The target is the microcin J25-processing protein McjB C-terminal domain-containing protein from Sphingopyxis.

Target sequence: MFIPLRPGLYHRQLGADHIFFDLPADRYFLLPPKYVRTWERYLTDKASHSDLSRLRDWNLIARGNVEGRSTDLPPRTPTSSLFDTSFAGVSFASAAWTIWVQRRARGDLRRRGIYRIVQQLERDGLASLSCDDGVASDVTVAFRAGRRYVSAADQCLVRGIAMKRMLARRGCSALLVFGVTMPFSAHCWVQAGESVLTDPLDVICRYQPIFSV

Starting nanobody binder, numbered sequentially along the chain: EVQLLESGGGLVQPGGSLRLSCAASGFTFSDAAMSWVRQAPGKGPEWVSGILDEGDYIYYARSVKGRFTISRDNSKNTLYLQMNSLRAEDTAVYYCARTPDDLFIISGSSGFDYRGQGTLVTVSS

This is the structural model for those sequences.
């Protein structure tokens, strides 16, 4: 019998390390070595009833019925980046607009925290999984043009939220992807299909996805 | 009363070295996972490094791996951070923190238990 992770907890294995993203608590953690054997038995469907009881006591797996919960598809492996394209033809108004939406996203993030924003992004998501290449390119270029006018603090998350919202207003479905690597670093980016919109491709290739919305 | 007292900060040129110390009291230091967390001006906290209670497992942020060395002396209730090859981006107030729940928290806004004022490290020409 399969018991999923508790709601809002996401996991990625990187070599011998197990990294978790706890979205409601807005934190990442590593699994201490003393828990790894029990956890790996769970991952390979070899957990005993005692193992499952420990995993519940550690608050890693669901305590009740959570069927129909895991609908997130993994993001496609990116093969290109529109961020790498030349800056051309963006209006001053478009660049200014991206600055404003990022300031609004920063305020929202400070007031509500990431969990509530993710819940909103899930509710406001498009039924279509497509994104017009022209729209994606236009938004990417506008964000690049406005980039130096936005504070360095927490730029990837604020930028990602703002870009995903702006793309959605223009009928473009894109994922905000959270990635991790070891030695530990966390980053987030926006991806439409196999194209990265927020970062050079070589930067993103160092990260493994742990969560997307 | 839990107390964590950071020291050893100062002004240093790029490429230089500093050693930070954190004296701990008011809890069983040998039972706690410990971390260094830094906060640059205008930025949120950034986890730098962590060490488990026995010192046998050590983790570093990608930004400092290979340049910084964390260590602990449980007989002296002291946590250390040796910082080599310092860069301008290492400029920050450095805090030591404990993780009271046996979770090894490596990022985020919660779960770190800060008690000290931190120690300022400035890397500048």

All structures and outcomes described here are computed predictions, unverified by measurement.

Would swapping the starting design for the I106P/S110D variant improve predicted binding? No, it is a large setback, and the starting sequence remains the working design. Before these CDR3 substitutions, binder Ile106 forms a backbone hydrogen bond with target Tyr28 and packs against Tyr28, Phe29, Leu30 and Phe184, while binder Ser110 hydrogen-bonds to the backbone of target Ala25. The variant cannot be placed reliably on the target. Proline lacks an amide hydrogen and may disrupt the backbone pairing, though its effect cannot be separated from the aspartate's.

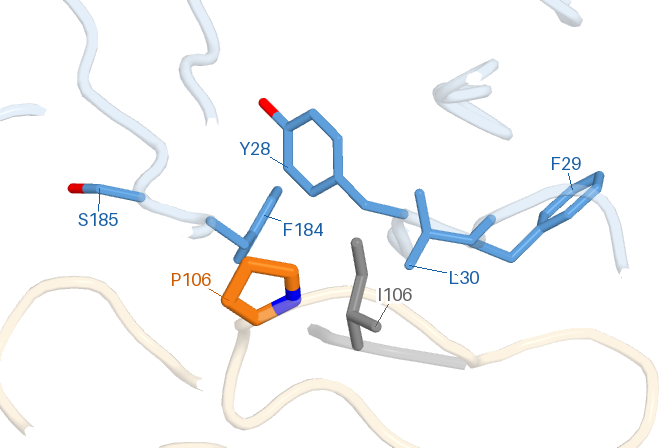
I106P is overlaid on the earlier pose, with the old side chain gray, the new one orange, and target Tyr28, Phe29, Leu30, Phe184 and Ser185 blue. Throughout, dashed lines are the polar contacts of just the one model drawn; the text counts only contacts that most of the models share.

What verdict would you give L52F? Favourable: predicted binding goes up, and the substitution enters the working design. In the binder's CDR2, Leu52 rests against target Pro33, whereas Phe52 reaches both Pro32 and Pro33. Aromatic rings stack well against proline, which may explain the gain at this target loop.

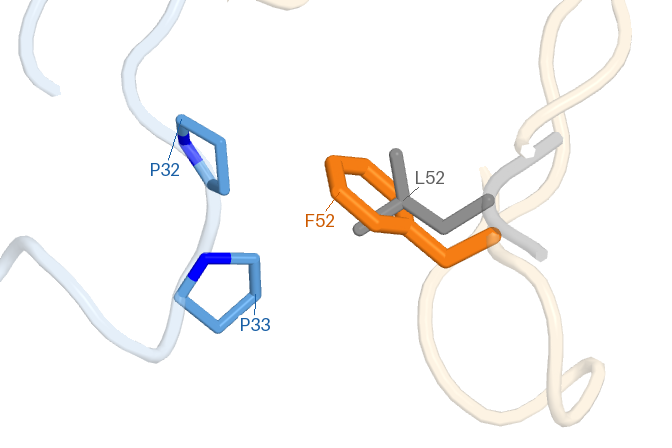
L52F is shown with target Pro32 and Pro33.

If F104Y were the only difference from the working design, would binding remain the same? No, it is predicted to fall sharply, so Phe104 stays. Either residue at this CDR3 position packs against target Leu30 and pairs with its backbone, although the variant loses the contact between binder Ile106 and target Phe29. The added hydroxyl may be unwelcome in nonpolar surroundings, but the contacts do little to explain so large a drop.

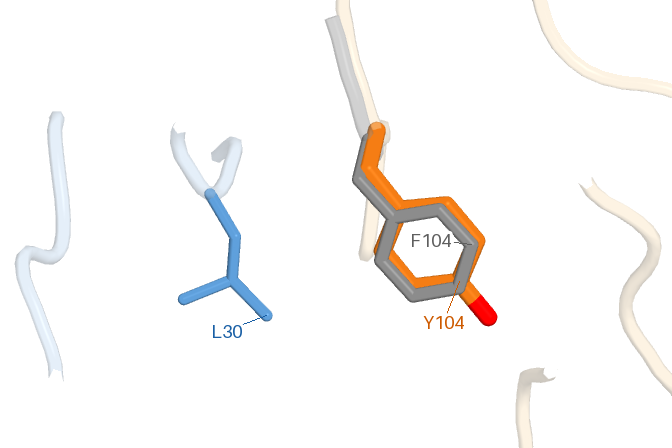
F104Y is shown with target Leu30.

Could you say whether F104R is a favourable change? It is strongly unfavourable for modelled binding and is set aside. Binder Phe104 lies against target Leu30, but with arginine no dependable binding arrangement emerges. Together with the tyrosine result, this suggests that the position tolerates polar or charged groups poorly.

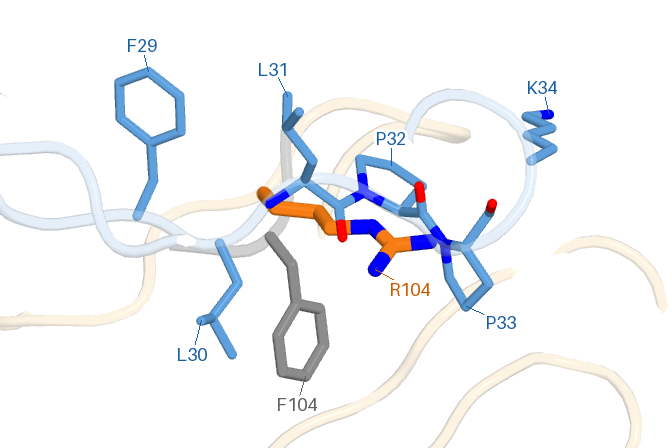
F104R is overlaid on the earlier pose beside target Phe29, Leu30, Leu31, Pro32, Pro33 and Lys34.

Would exchanging the working design for the F104L variant improve binding? Yes, an improvement is predicted, and Leu104 is carried forward. It preserves both the packing and the backbone hydrogen bond with target Leu30. Elsewhere, binder Phe52 now also reaches target Leu30 and Leu31, and binder Tyr59 gains a hydrogen bond to target Asp17. A smaller, still hydrophobic side chain in CDR3 may let CDR2 settle closer to the target.

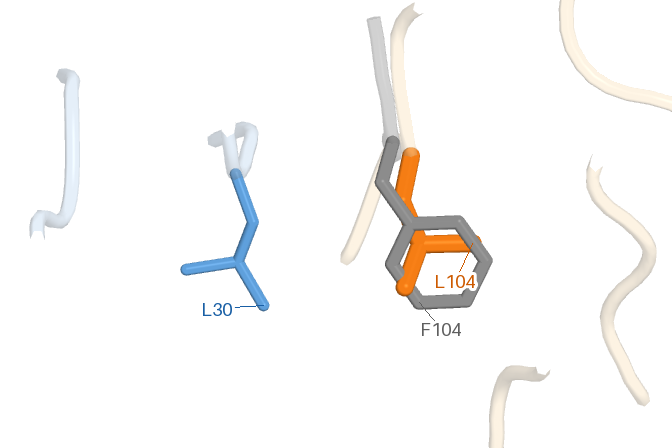
F104L is shown with target Leu30.

How would you judge L103F/S107L? Unfavourable: expected binding goes down, and neither CDR3 substitution is kept. Binder position 103 leaves target Phe29 for Pro32 and Tyr35. Binder Leu107, like the serine it replaces, bonds to the backbone of target Tyr28 and touches Tyr28 and Phe184, and it adds Phe29 and Leu30. Binder Asp101 gains a salt bridge with target Arg27, while binder Ser110 loses its bond to target Ala25. The added contacts apparently fail to repay this rearrangement, and either substitution could be responsible.

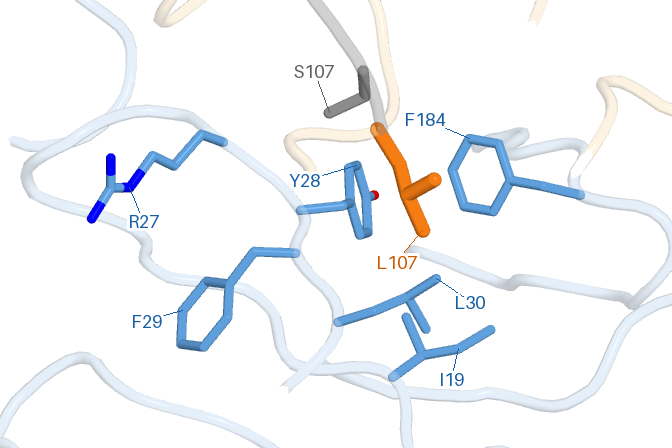
S107L is shown with target Ile19, Arg27, Tyr28, Phe29, Leu30 and Phe184.

With F52K as the only difference, would binding hold steady? No, a steep decrease is predicted, and the working design keeps Phe52. That ring covers target Leu30, Leu31, Pro32 and Pro33, whereas the lysine variant has no convincing placement. A flexible, charged side chain is probably a poor match for this nonpolar stretch.

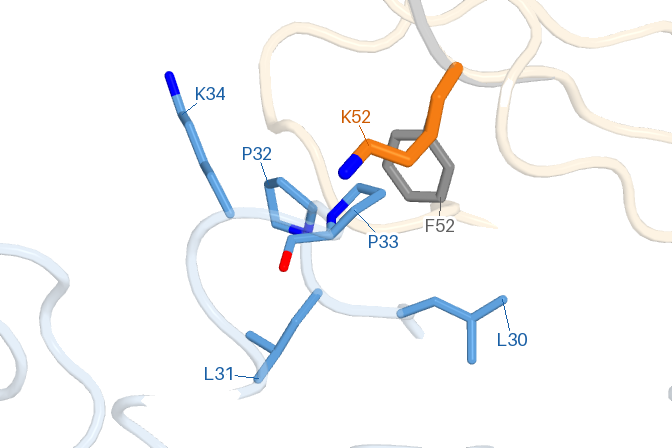
F52K is overlaid on the earlier pose beside target Leu30, Leu31, Pro32, Pro33 and Lys34.

Is L103F/I106P a favourable change? No, computed binding is far weaker, and both substitutions are dropped. In the working design, binder Leu103 meets target Phe29 and binder Ile106 pairs with the backbone of target Tyr28; how the variant sits is uncertain. Proline again may break the pairing, but each substitution has also appeared in another weaker variant, and neither is tested alone.

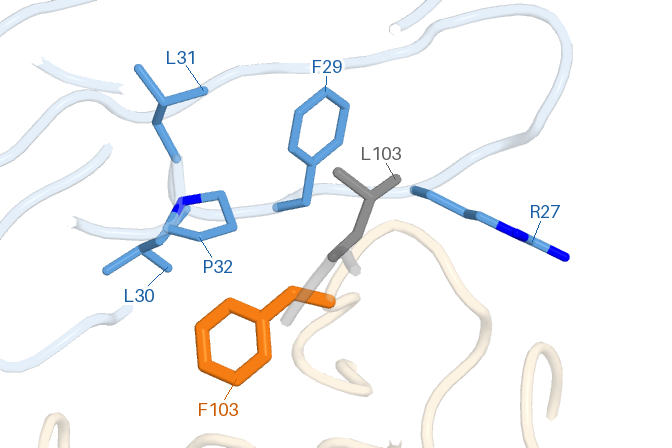
L103F is shown with target Arg27, Phe29, Leu30, Leu31 and Pro32.

Would moving to the F52S variant improve binding? No, the prediction is a major setback, so Phe52 remains. Its contacts from target Leu30 to Pro33 give way to a complex too uncertain to interpret. Serine is small and polar, which suggests that losing the broad hydrophobic surface is costly even when no charge is introduced.

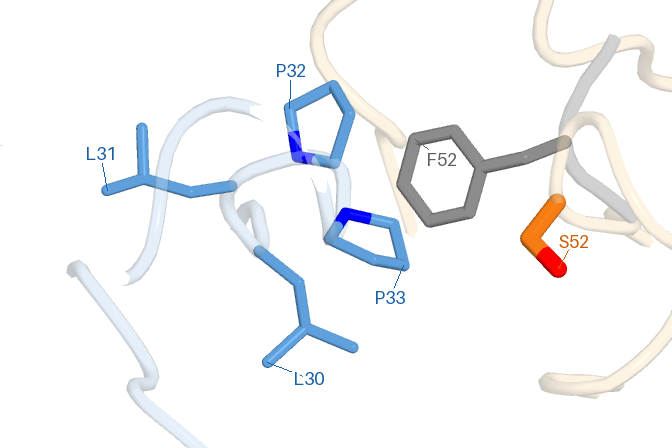
F52S is shown with target Leu30, Leu31, Pro32 and Pro33.

What is your verdict on F52M? Unfavourable: predicted binding declines, though less than with lysine or serine, and the variant is discarded. Where binder Phe52 spans target Leu30 to Pro33, methionine only grazes Pro32 and Pro33. Binder Tyr59 also loses its hydrogen bond to target Asp17 and its packing against Met182, while binder Asp102 picks up target Lys34. Hydrophobic character seems to help here, with a flat ring providing the better fit.

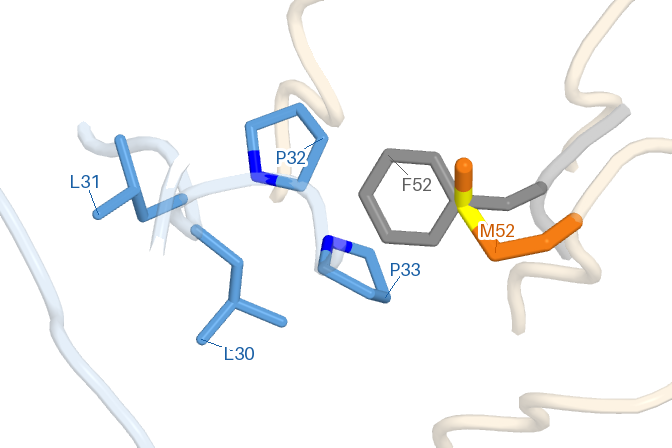
F52M is shown with target Leu30, Leu31, Pro32 and Pro33.

If S110I were the only change, would binding remain the same? Yes, it is expected to stay about level, and the working design retains Ser110. This CDR3 serine hydrogen-bonds to the backbone of target Ala25, while isoleucine merely brushes Ala25 and Arg27. That bond appears to contribute little, perhaps because water can replace it.

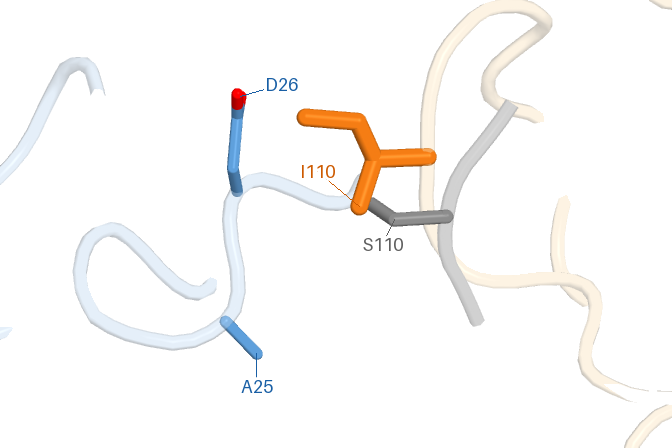
S110I is shown with target Ala25 and Asp26.

Could you say whether L103I/I106L is favourable? Yes, modelled binding improves, and both substitutions join the working design. Binder Ile103 still touches target Phe29. Binder Leu106 keeps the backbone bond with target Tyr28 and the packing against Tyr28, Phe29, Leu30 and Phe184. Next door, binder Ser107 shifts its packing from target Tyr28 and Phe184 to Arg27. Moving the side-chain branch points may refine the hydrophobic fit, but neither substitution can be credited alone.

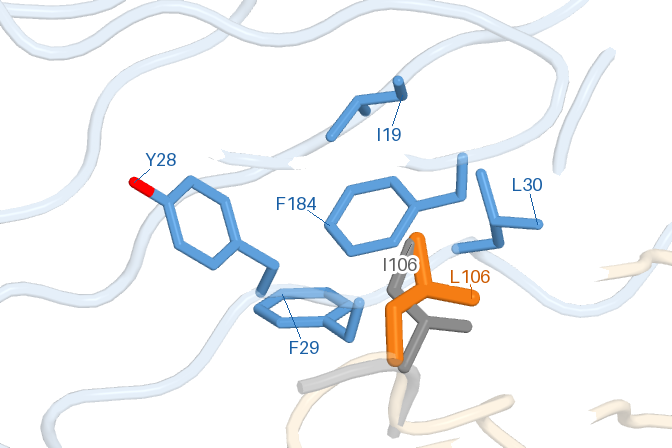
I106L is shown with target Ile19, Tyr28, Phe29, Leu30 and Phe184.

Would adopting the E54D/D102E variant improve binding? No, it is predicted to be a lateral move and is not kept. Binder position 54, in CDR2, makes no lasting target contact with either residue. In CDR3, Asp102 rests against target Pro32, while the longer Glu102 forms a salt bridge with target Lys34 and a hydrogen bond to Tyr35. Binder Ser107 also trades packing against target Arg27 for Tyr28. The new polar bonds may only just repay the cost of shedding water.

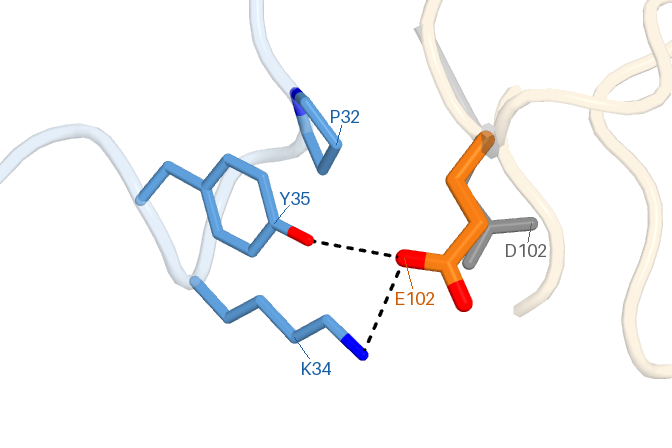
D102E is shown with target Pro32, Lys34 and Tyr35.

How would you rate A32S/D102E? Neutral: computed binding is essentially flat, and the working design stands. Neither alanine nor serine at binder position 32, in CDR1, engages the target consistently. Binder Glu102 replaces the aspartate's contact with target Pro32 by a hydrogen bond to Tyr35, this time without the salt bridge. Again, an added polar contact brings no evident benefit.

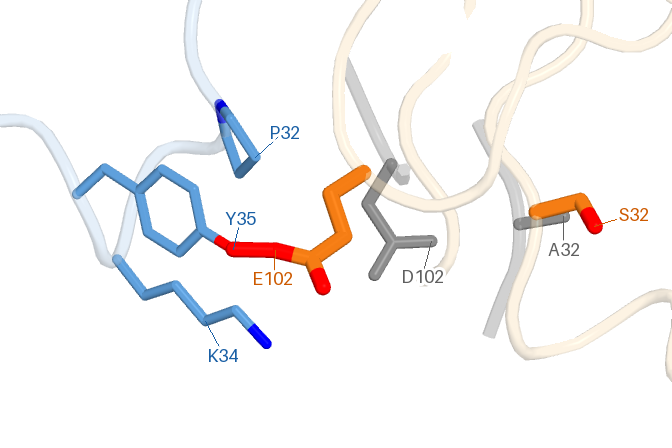
D102E and A32S are shown with target Pro32, Lys34 and Tyr35.

If L106R were the only difference, would binding be unchanged? No, it is predicted to drop greatly, so Leu106 stays. The leucine nestles among target Tyr28, Phe29, Leu30 and Phe184, whereas the arginine variant finds no well-defined position. Burying a long, charged side chain in this hydrophobic cluster is the likely difficulty.

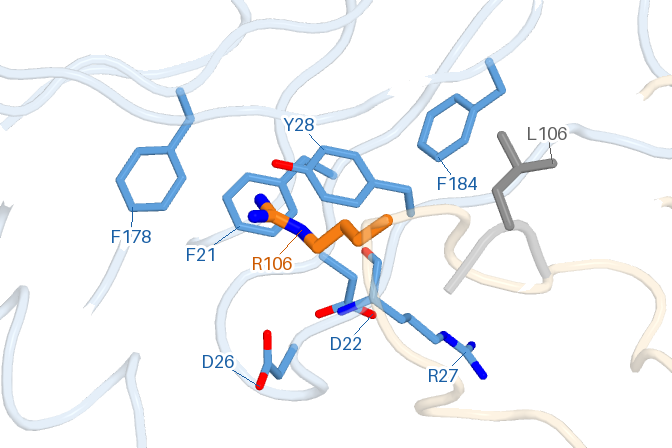
L106R is overlaid on the earlier pose beside target Phe21, Asp22, Asp26, Arg27, Tyr28, Phe178 and Phe184.

The best design overall carries L52F/L103I/F104L/I106L. It is predicted to bind far better than the starting design, and its interface is modelled with confidence.

Final sequence: EVQLLESGGGLVQPGGSLRLSCAASGFTFSDAAMSWVRQAPGKGPEWVSGIFDEGDYIYYARSVKGRFTISRDNSKNTLYLQMNSLRAEDTAVYYCARTPDDILILSGSSGFDYRGQGTLVTVSS

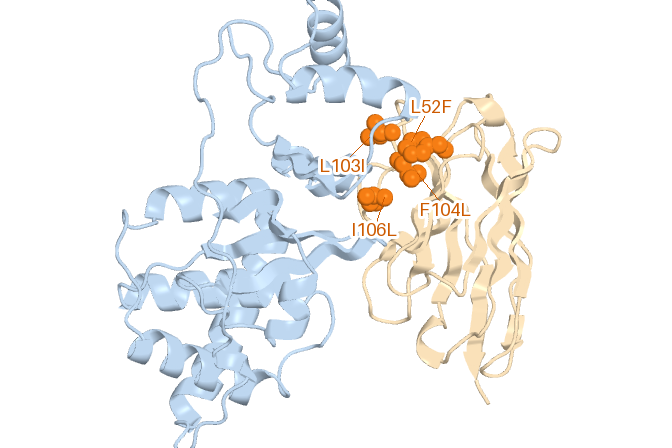
The final complex is shown with the target pale blue, the binder pale orange, and the side chains that differ from the start as orange spheres.

The predictions favour a binder whose CDR3 runs along a target strand, with binder positions 104 and 106 bonded backbone to backbone with target Leu30 and Tyr28, respectively. Aliphatic side chains suit this stretch: leucine at 104, and isoleucine at 103 together with leucine at 106. In CDR2, phenylalanine is the best residue tried at 52, covering target Leu30 to Pro33.

Untested binder positions support this core in the model. Tyr59 bonds to target Asp17, and framework residues Trp47, Tyr60, Arg62 and Lys65 engage the target segment from Pro183 to Ser185.

The predictions argue against polar or charged side chains at binder positions 52 and 104, methionine at 52, and arginine at 106. Proline at 106 and phenylalanine at 103 are also suspect, though seen only in combinations. The neutral variants involving positions 32, 54, 102 and 110 suggest that polar adjustments around the interface offer less than a close hydrophobic fit with the backbone pairing intact.